# Side-chain replacements in a nanobody designed against a *Leptotrichia wadei* cupin domain protein

The nanobody covers a surface of the *Leptotrichia wadei* cupin domain protein formed by largely hydrophobic strands and bordered by charged loops. All structures and binding effects described here are predicted by computation, and none has been measured in the laboratory.

Target sequence: MKKIAKHNHENEEIIFTVLKGKMEIFLNETEKHILVPRDILYFDGVNFINGFALEDSEVSVTLIKNKRIKKGCIL

Starting binder sequence: QVQLQESGGGLVQPGGSLRLSCAASGSIGSIEYMGWYRQAPGKQREPVAISASSGSTDYAEPVKGRFTISRDNAQNKVYLQMNSLKPEDTAVYYCWLLPRGARPSSWGQGTQVTVSS

Here is the predicted structure of the unmutated complex.
Amino acid sequence: MKKIAKHNHENEEIIFTVLKGKMEIFLNETEKHILVPRDILYFDGVNFINGFALEDSEVSVTLIKNKRIKKGCIL
Amino acid sequence: QVQLQESGGGLVQPGGSLRLSCAASGSIGSIEYMGWYRQAPGKQREPVAISASSGSTDYAEPVKGRFTISRDNAQNKVYLQMNSLKPEDTAVYYCWLLPRGARPSSWGQGTQVTVSS
């Protein structure tokens, strides 16, 4: 099972989306979200994120700083 | 809940133009960001354009100067004007609208753009 280690992105906003599979995502270790394809979780980067793949999964992350796209990636 | 429907894709020659539309329906609250992503076959999905509620816009480097994002708040639509199209722009294009606050949302189903001779 692939996992996302706890981390954050201060001064940025995050667009987290699932492209394939199923993800269990925690914000600040207590706010749980189960995400499936086409779900988007948008949140402020002061929140810590961690999570687990509940099956083989592909995710896309976009970081926004000062209303500008900073980067996007697939994990 | 908001439902998104992309349209306006098609087959065009290099150098051509297309205007993509995204119609939002359902319970539309305050929108913090509107945007477009694209995914070409065998490639990672990548951001294309973003429009913030402040009026600020930004674009991925490969499309700067060629693509323009805009919105029509009266009709709950967002657009992507795509000029000087290149074969590299061939992809499925997805729109998204993000409400203010940390709230779940979803993508549209996408519209295919093919740039070929």

Residues are numbered sequentially along each chain, not by an antibody scheme. Initially, the binder's CDR3 and neighboring framework lie over target Ile15, Thr17 and Arg38 to Phe43. CDR1 meets target Glu13, Tyr42, Ile64 and Lys67, while CDR2 faces target Ile64 and the loop from Lys67 to Ile69.

## Variant 1: S106T

Once S106T is made, the binder is predicted to grip the target more loosely than the starting design does. Binder Ser106, in CDR3, only grazes target Arg38 and Ile40. With threonine's extra methyl group, no reliable binding mode emerges, and the sparse original contacts do not explain why.

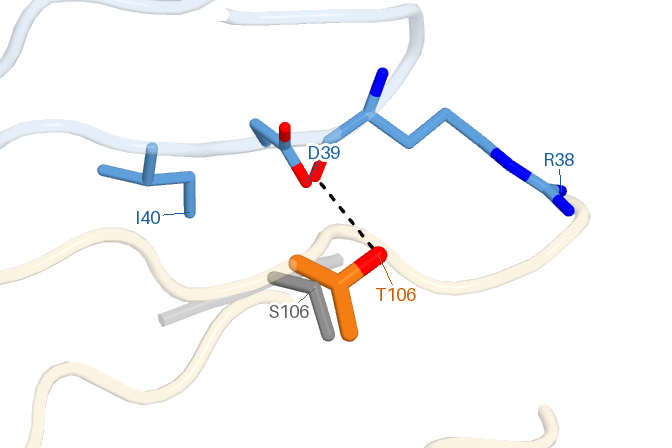
S106T beside target Arg38, Asp39 and Ile40, with the old side chain gray, the new one orange and target residues blue. Only one of the repeated predictions is pictured each time, with dashes for its possible hydrogen bonds; the text counts only contacts that most of the models share.

## Variant 2: A102S

In the model, A102S seems unfavorable to binding. Binder Ala102, in CDR3, rests against target Phe43, whereas the serine variant has no dependable placement. A hydroxyl may suit this aromatic neighbor less well than a plain methyl group.

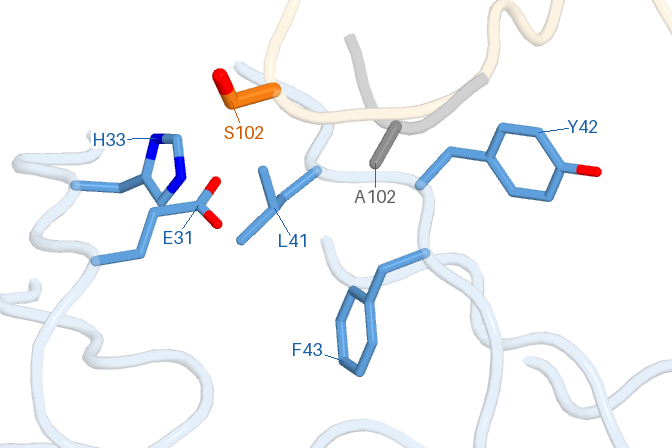
A102S, laid onto the earlier design's pose, near target Leu41, Tyr42 and Phe43.

## Variant 3: P104L

For P104L, the model expects binding to rise. Binder Pro104, in CDR3, skims target Ile40, while leucine packs against target Leu41. Binder Arg103 gains contact with target Leu27 and Leu41, and binder Tyr33 hydrogen-bonds to target Lys67, although binder Leu98 leaves target Ile15. A larger hydrophobic side chain and freer backbone may help the loop settle. P104L is carried forward.

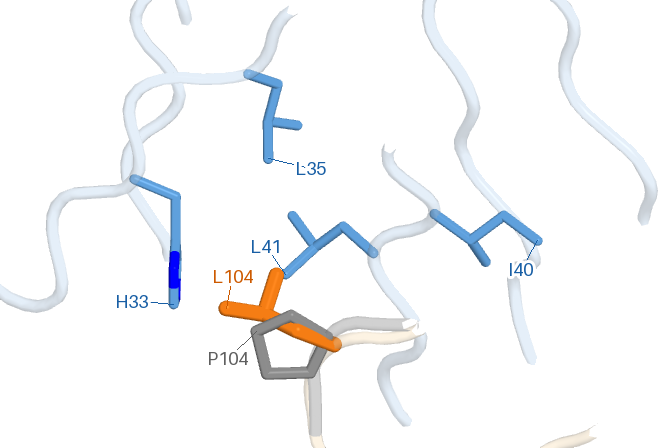
P104L near target His33, Leu35, Ile40 and Leu41.

## Variant 4: R103L

From what the model says, R103L likely diminishes binding greatly. Binder Arg103, in CDR3, lies along target Leu27 and Leu41, forms a salt bridge with target Glu31 and pairs its backbone with target Tyr42. The leucine variant cannot be placed with confidence, suggesting that arginine's reach and charge help anchor the loop.

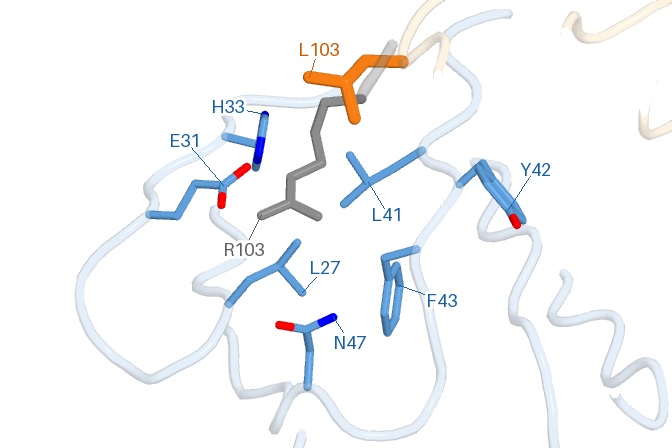
R103L among target Leu27, Glu31, Leu41 and Tyr42.

## Variant 5: Y33L

With Y33L, the binder is expected to hold the target more loosely than the best design so far does. Binder Tyr33, in CDR1, packs against target Glu13, Tyr42, Ile64 and Lys67, hydrogen-bonding to both charged residues. Leucine retains only the Tyr42 and Ile64 contacts, and binder Asp58 loses a salt bridge with target Arg68. This mixed patch probably favors a ring with a polar tip.

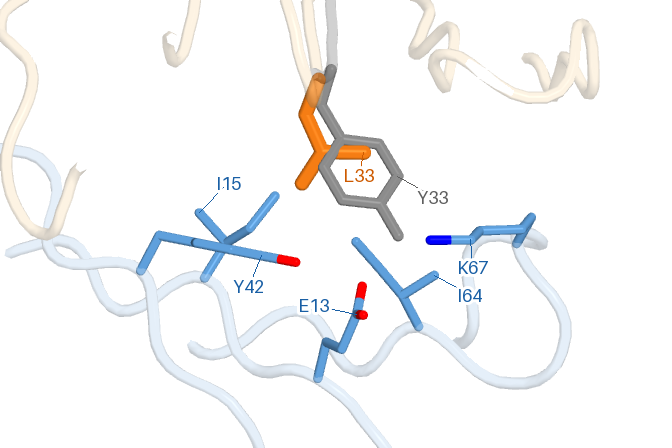
Y33L near target Glu13, Tyr42, Ile64 and Lys67.

## Variant 6: Y33R+D58G+L98I+S106A

Y33R+D58G+L98I+S106A appears unfavorable to predicted binding. Binder Arg33 forms a salt bridge with target Glu13 but gives up target Ile64 and Lys67. In CDR2, glycine loses Asp58's salt bridge with target Arg68 and its hydrogen bond to the target Ile69 backbone. Binder positions 98 and 106 keep similar contacts. The weakened hold on the basic loop may matter, but no replacement is isolated.

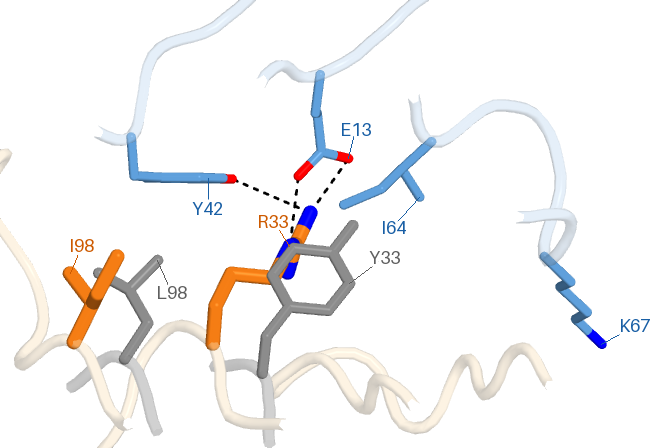
Y33R and L98I near target Glu13, Tyr42, Ile64 and Lys67.

## Variant 7: S105F

For S105F, predicted binding falls. Binder Ser105, in CDR3, makes a backbone-to-backbone hydrogen bond with target Ile40. Phenylalanine preserves that bond and adds packing on Ile40, while binder Gln109 reaches target Arg38. These added contacts leave the decline unexplained.

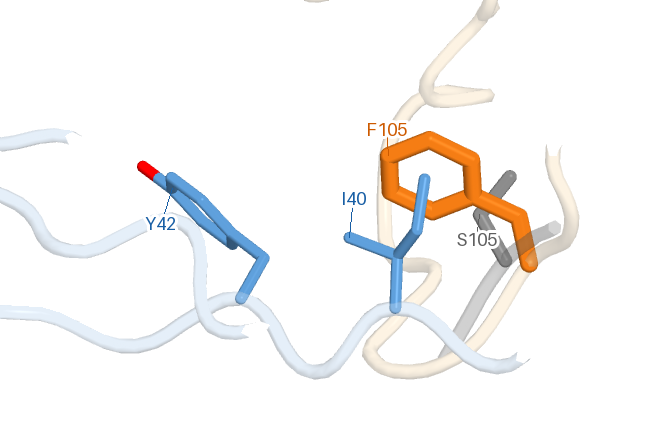
S105F beside target Ile40 and Tyr42.

## Variant 8: I50M+R103V+S105N+S106Y

According to the model, I50M+R103V+S105N+S106Y likely weakens binding sharply. The replacements alter binder Ile50, which packs on target Ile64 and Ile69 from CDR2, and three CDR3 residues along the target's Arg38 to Tyr42 stretch. No reliable complex results. Valine cannot reproduce Arg103's salt bridge, echoing variant 4, though the others may contribute.

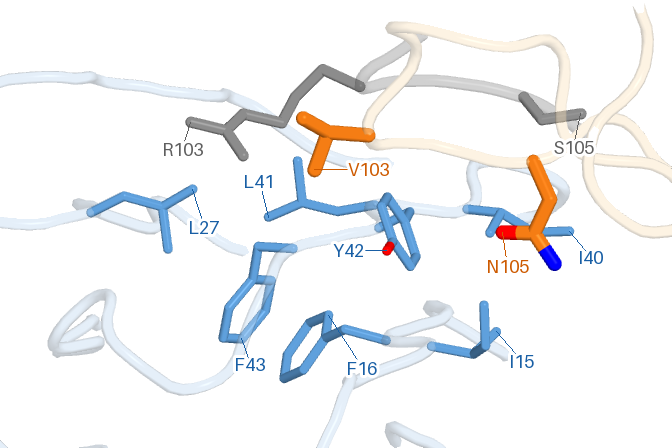
R103V and S105N, laid onto the earlier design's pose, near target Leu27, Ile40, Leu41 and Tyr42.

## Variant 9: E32D+S54D+L98T+S106T

Once E32D+S54D+L98T+S106T is introduced, the modelled grip is tighter than that of the best design so far. Shortening binder Glu32 in CDR1 removes its salt bridge with target Lys67, but Asp54 in CDR2 forms one where serine hardly made contact. Binder Thr98 keeps leucine's packing on target Tyr42, and Thr106 now packs on target Arg38.

Lys67 may be better served from CDR2, although the credit cannot be divided. S106T, unfavorable alone in variant 1, is at least tolerated in this setting. All four replacements are carried forward.

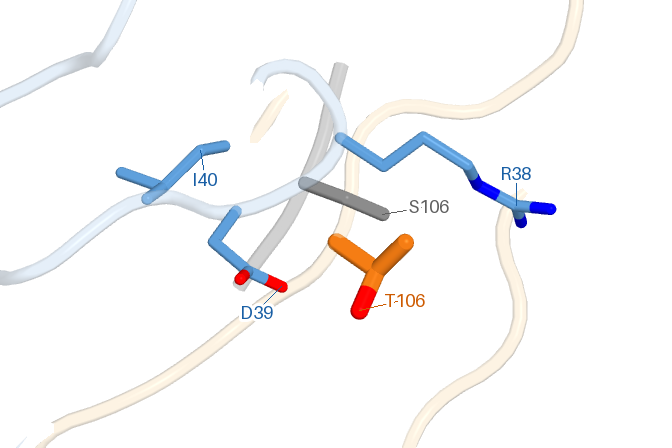
S106T beside target Arg38, Asp39 and Ile40.

## Variant 10: D32N+T57Y+Y59A+S105R

The model finds D32N+T57Y+Y59A+S105R strongly unfavorable to binding. Binder Asp32, Thr57 and Tyr59 only brush target Tyr42, Arg68 and Ile69, respectively, and binder Ser105 bonds to target Ile40 through its backbone. The variant has no trustworthy placement, and these modest contacts identify no single cause.

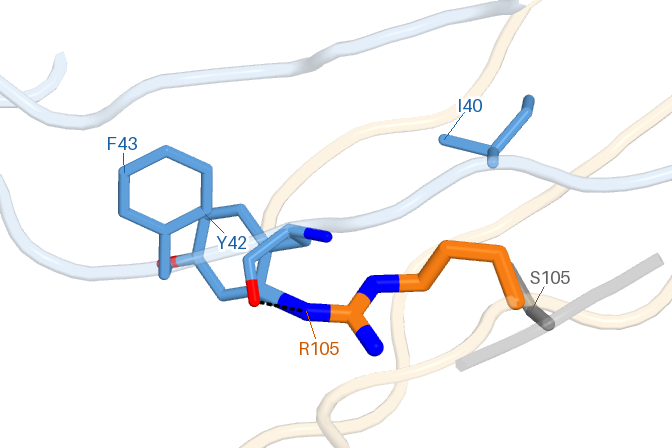
S105R near target Ile40, Tyr42 and Phe43.

## Variant 11: Y33W+I50P+Y59I+T106R

For Y33W+I50P+Y59I+T106R, the model expects binding to fall steeply. Binder Trp33 keeps most of tyrosine's contacts, but Pro50 loses isoleucine's packing on target Arg68, and position 59 loses its faint touch on target Ile69. Binder Arg106 forms a salt bridge with target Asp39 while approaching the like charge of target Arg38. That repulsion, or proline distorting a binder strand, could contribute.

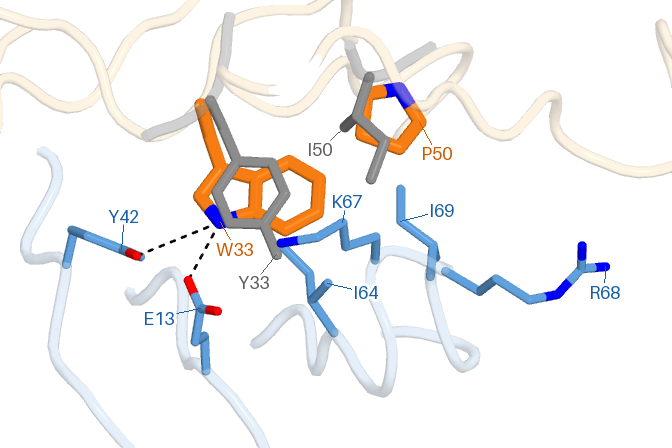
Y33W and I50P near target Glu13, Tyr42, Ile64 and Lys67 to Ile69.

## Variant 12: P99F

From what the model says, P99F likely enhances binding substantially. Binder Pro99, in CDR3, has no persistent target contact, and phenylalanine only grazes target Tyr42. Elsewhere, binder Asp32 gains a hydrogen bond to target Tyr42 while nearing the like-charged target Glu13, and binder Leu104 and Thr106 lose their packing on target Leu41 and Arg38.

Direct contacts do not explain so large a gain, which may instead reflect a better loop conformation. P99F is carried forward.

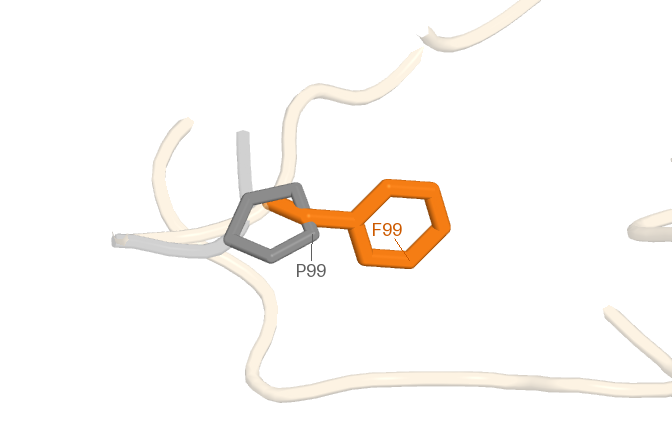
P99F, with no target residue close enough to be drawn.

## Variant 13: T98L+F99P+A102S+T106S

After T98L+F99P+A102S+T106S, the binder is predicted to grip far more loosely than the best design so far does. Three of these CDR3 replacements restore starting residues. Leu98 lacks threonine's contact with target Ile15, Ser106 lacks threonine's hydrogen bond to the target Arg38 backbone, and Ser102, like alanine here, merely brushes target Tyr42. Reversing P99F plausibly contributes, but is not isolated.

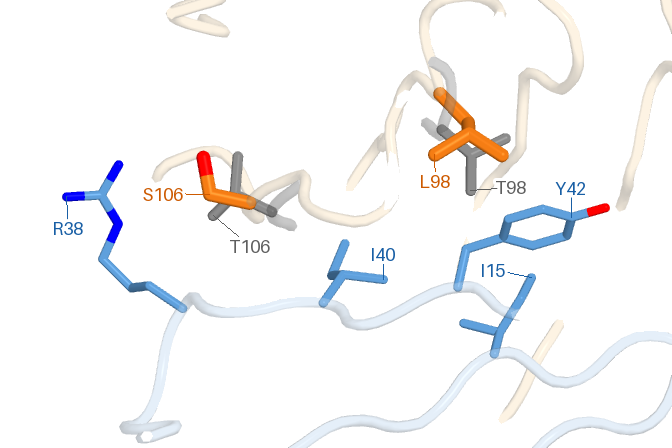
T98L and T106S near target Ile15, Arg38, Ile40 and Tyr42.

## Variant 14: I50Y+D58F+L97F+T98L

I50Y+D58F+L97F+T98L seems highly unfavorable to modelled binding. Aromatic rings replace binder Ile50 and Asp58, which hold target Arg68 and Ile69, and Leu97, which skims target Ile40. Leucine displaces binder Thr98 beside target Ile15 and Tyr42. No convincing binding mode remains, possibly because of crowding and the missing aspartate.

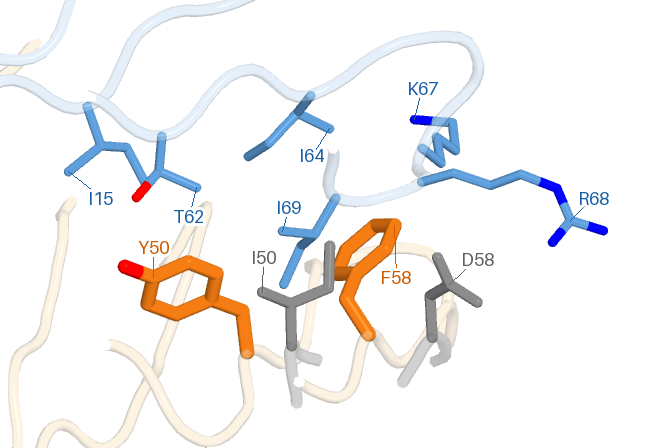
I50Y and D58F near target Ile64, Lys67, Arg68 and Ile69.

## Variant 15: I50F

For I50F, the model expects a large drop in binding. Binder Ile50 fits against target Ile64, Arg68 and Ile69. Phenylalanine keeps the latter two but exchanges Ile64 for target Lys67. Since both side chains are hydrophobic, shape probably matters here, consistent with the declines in combinations containing Met50, Pro50 or Tyr50.

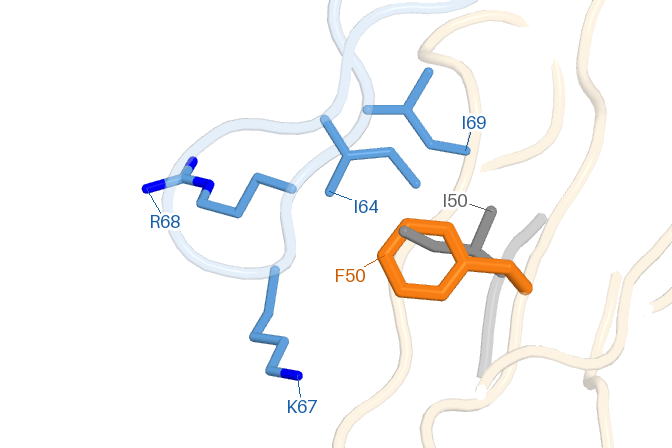
I50F among target Ile64, Lys67, Arg68 and Ile69.

## Variant 16: Y33T+D54E+S56E+L97I

The model indicates that Y33T+D54E+S56E+L97I likely reduces binding markedly. Threonine is probably too short to span target Glu13, Tyr42 and Ile64 as binder Tyr33 does. The glutamates replace CDR2 residues near target Lys67, and position 97 had little contact. The complex is too uncertain to show any new salt bridge or assign the loss.

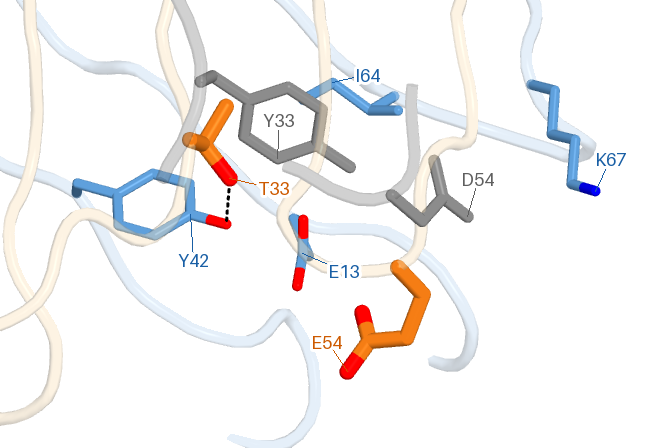
Y33T and D54E near target Glu13, Tyr42, Ile64 and Lys67.

## Variant 17: R103L

When R103L is made in the best design so far, the predicted grip loosens. Binder Arg103 now packs against target Leu27, His33, Leu41 and Phe43 and forms a salt bridge with target Glu31. Leucine retains only the Phe43 packing and the backbone bond to target Tyr42. The penalty is milder than in variant 4, perhaps because the intervening replacements support the pose.

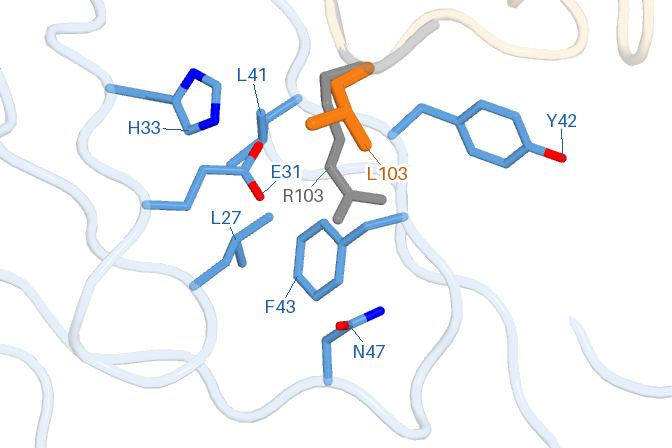
R103L among target Leu27, Glu31, His33, Leu41 and Phe43.

## Variant 18: D32Y+Y33R+A102M+S105L

D32Y+Y33R+A102M+S105L appears very unfavorable to computed binding. Binder Tyr32 loses aspartate's hydrogen bond to target Tyr42, and Arg33 gains a salt bridge with target Glu13 but leaves target Ile64. Binder Met102 adds little, Leu105 packs on target Ile40, and Arg103 slips off target His33 and Leu41. As in variant 6, pairing with Glu13 does not rescue the combination.

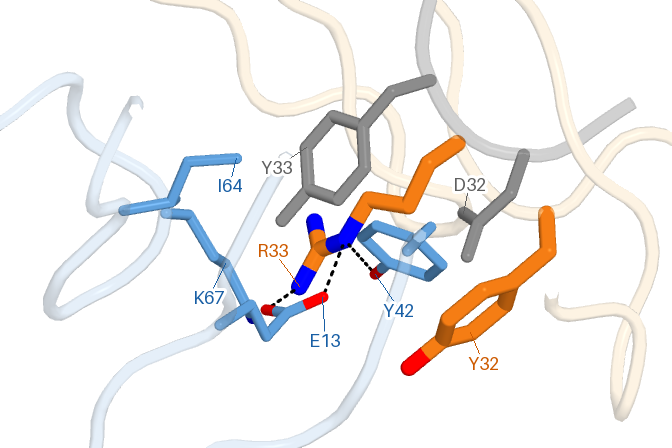
Y33R and D32Y near target Glu13, Tyr42, Ile64 and Lys67.

## The best design and the preferences of the target

The best design overall is variant 12, which carries E32D+S54D+L98T+P99F+P104L+S106T. It has a confidently modelled interface and is predicted to bind far better than the starting design.

Final binder sequence: QVQLQESGGGLVQPGGSLRLSCAASGSIGSIDYMGWYRQAPGKQREPVAISASDGSTDYAEPVKGRFTISRDNAQNKVYLQMNSLKPEDTAVYYCWLTFRGARLSTWGQGTQVTVSS

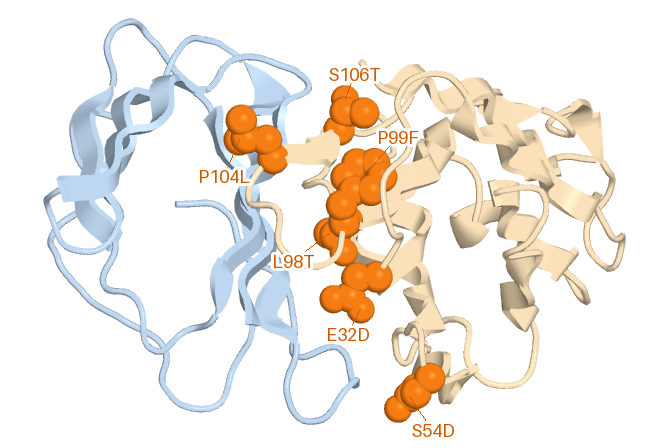
The whole final complex, with the target pale blue, the binder pale orange and side chains that differ from the start as orange spheres.

The predictions favor a CDR3 that follows the target's Arg38 to Phe43 stretch, with backbone bonds from binder positions 103 and 105. Position 103 is best served by arginine, long enough to cross hydrophobic residues and reach target Glu31. Position 33 favors tyrosine, bridging target Glu13, Tyr42 and Ile64, and position 50 favors branched, aliphatic isoleucine against target Ile64 and Ile69. Binder Trp96 and Trp107 cover the hydrophobic strands around target Ile40, though neither was varied.

Phenylalanine at binder position 99 and leucine at 104 are each favored over proline, possibly through loop shape. Aspartates at 32 and 54 and threonines at 98 and 106 are supported only as a group. Binder Asp54 and Asp58 offer complementary charge to target Lys67 and Arg68.

The predictions argue against leucine at binder position 33 or 103, phenylalanine at 50 or 105 and, at least in the starting design, serine at 102. An added salt bridge or packing contact does not by itself signal better predicted binding, particularly when existing contacts are given up.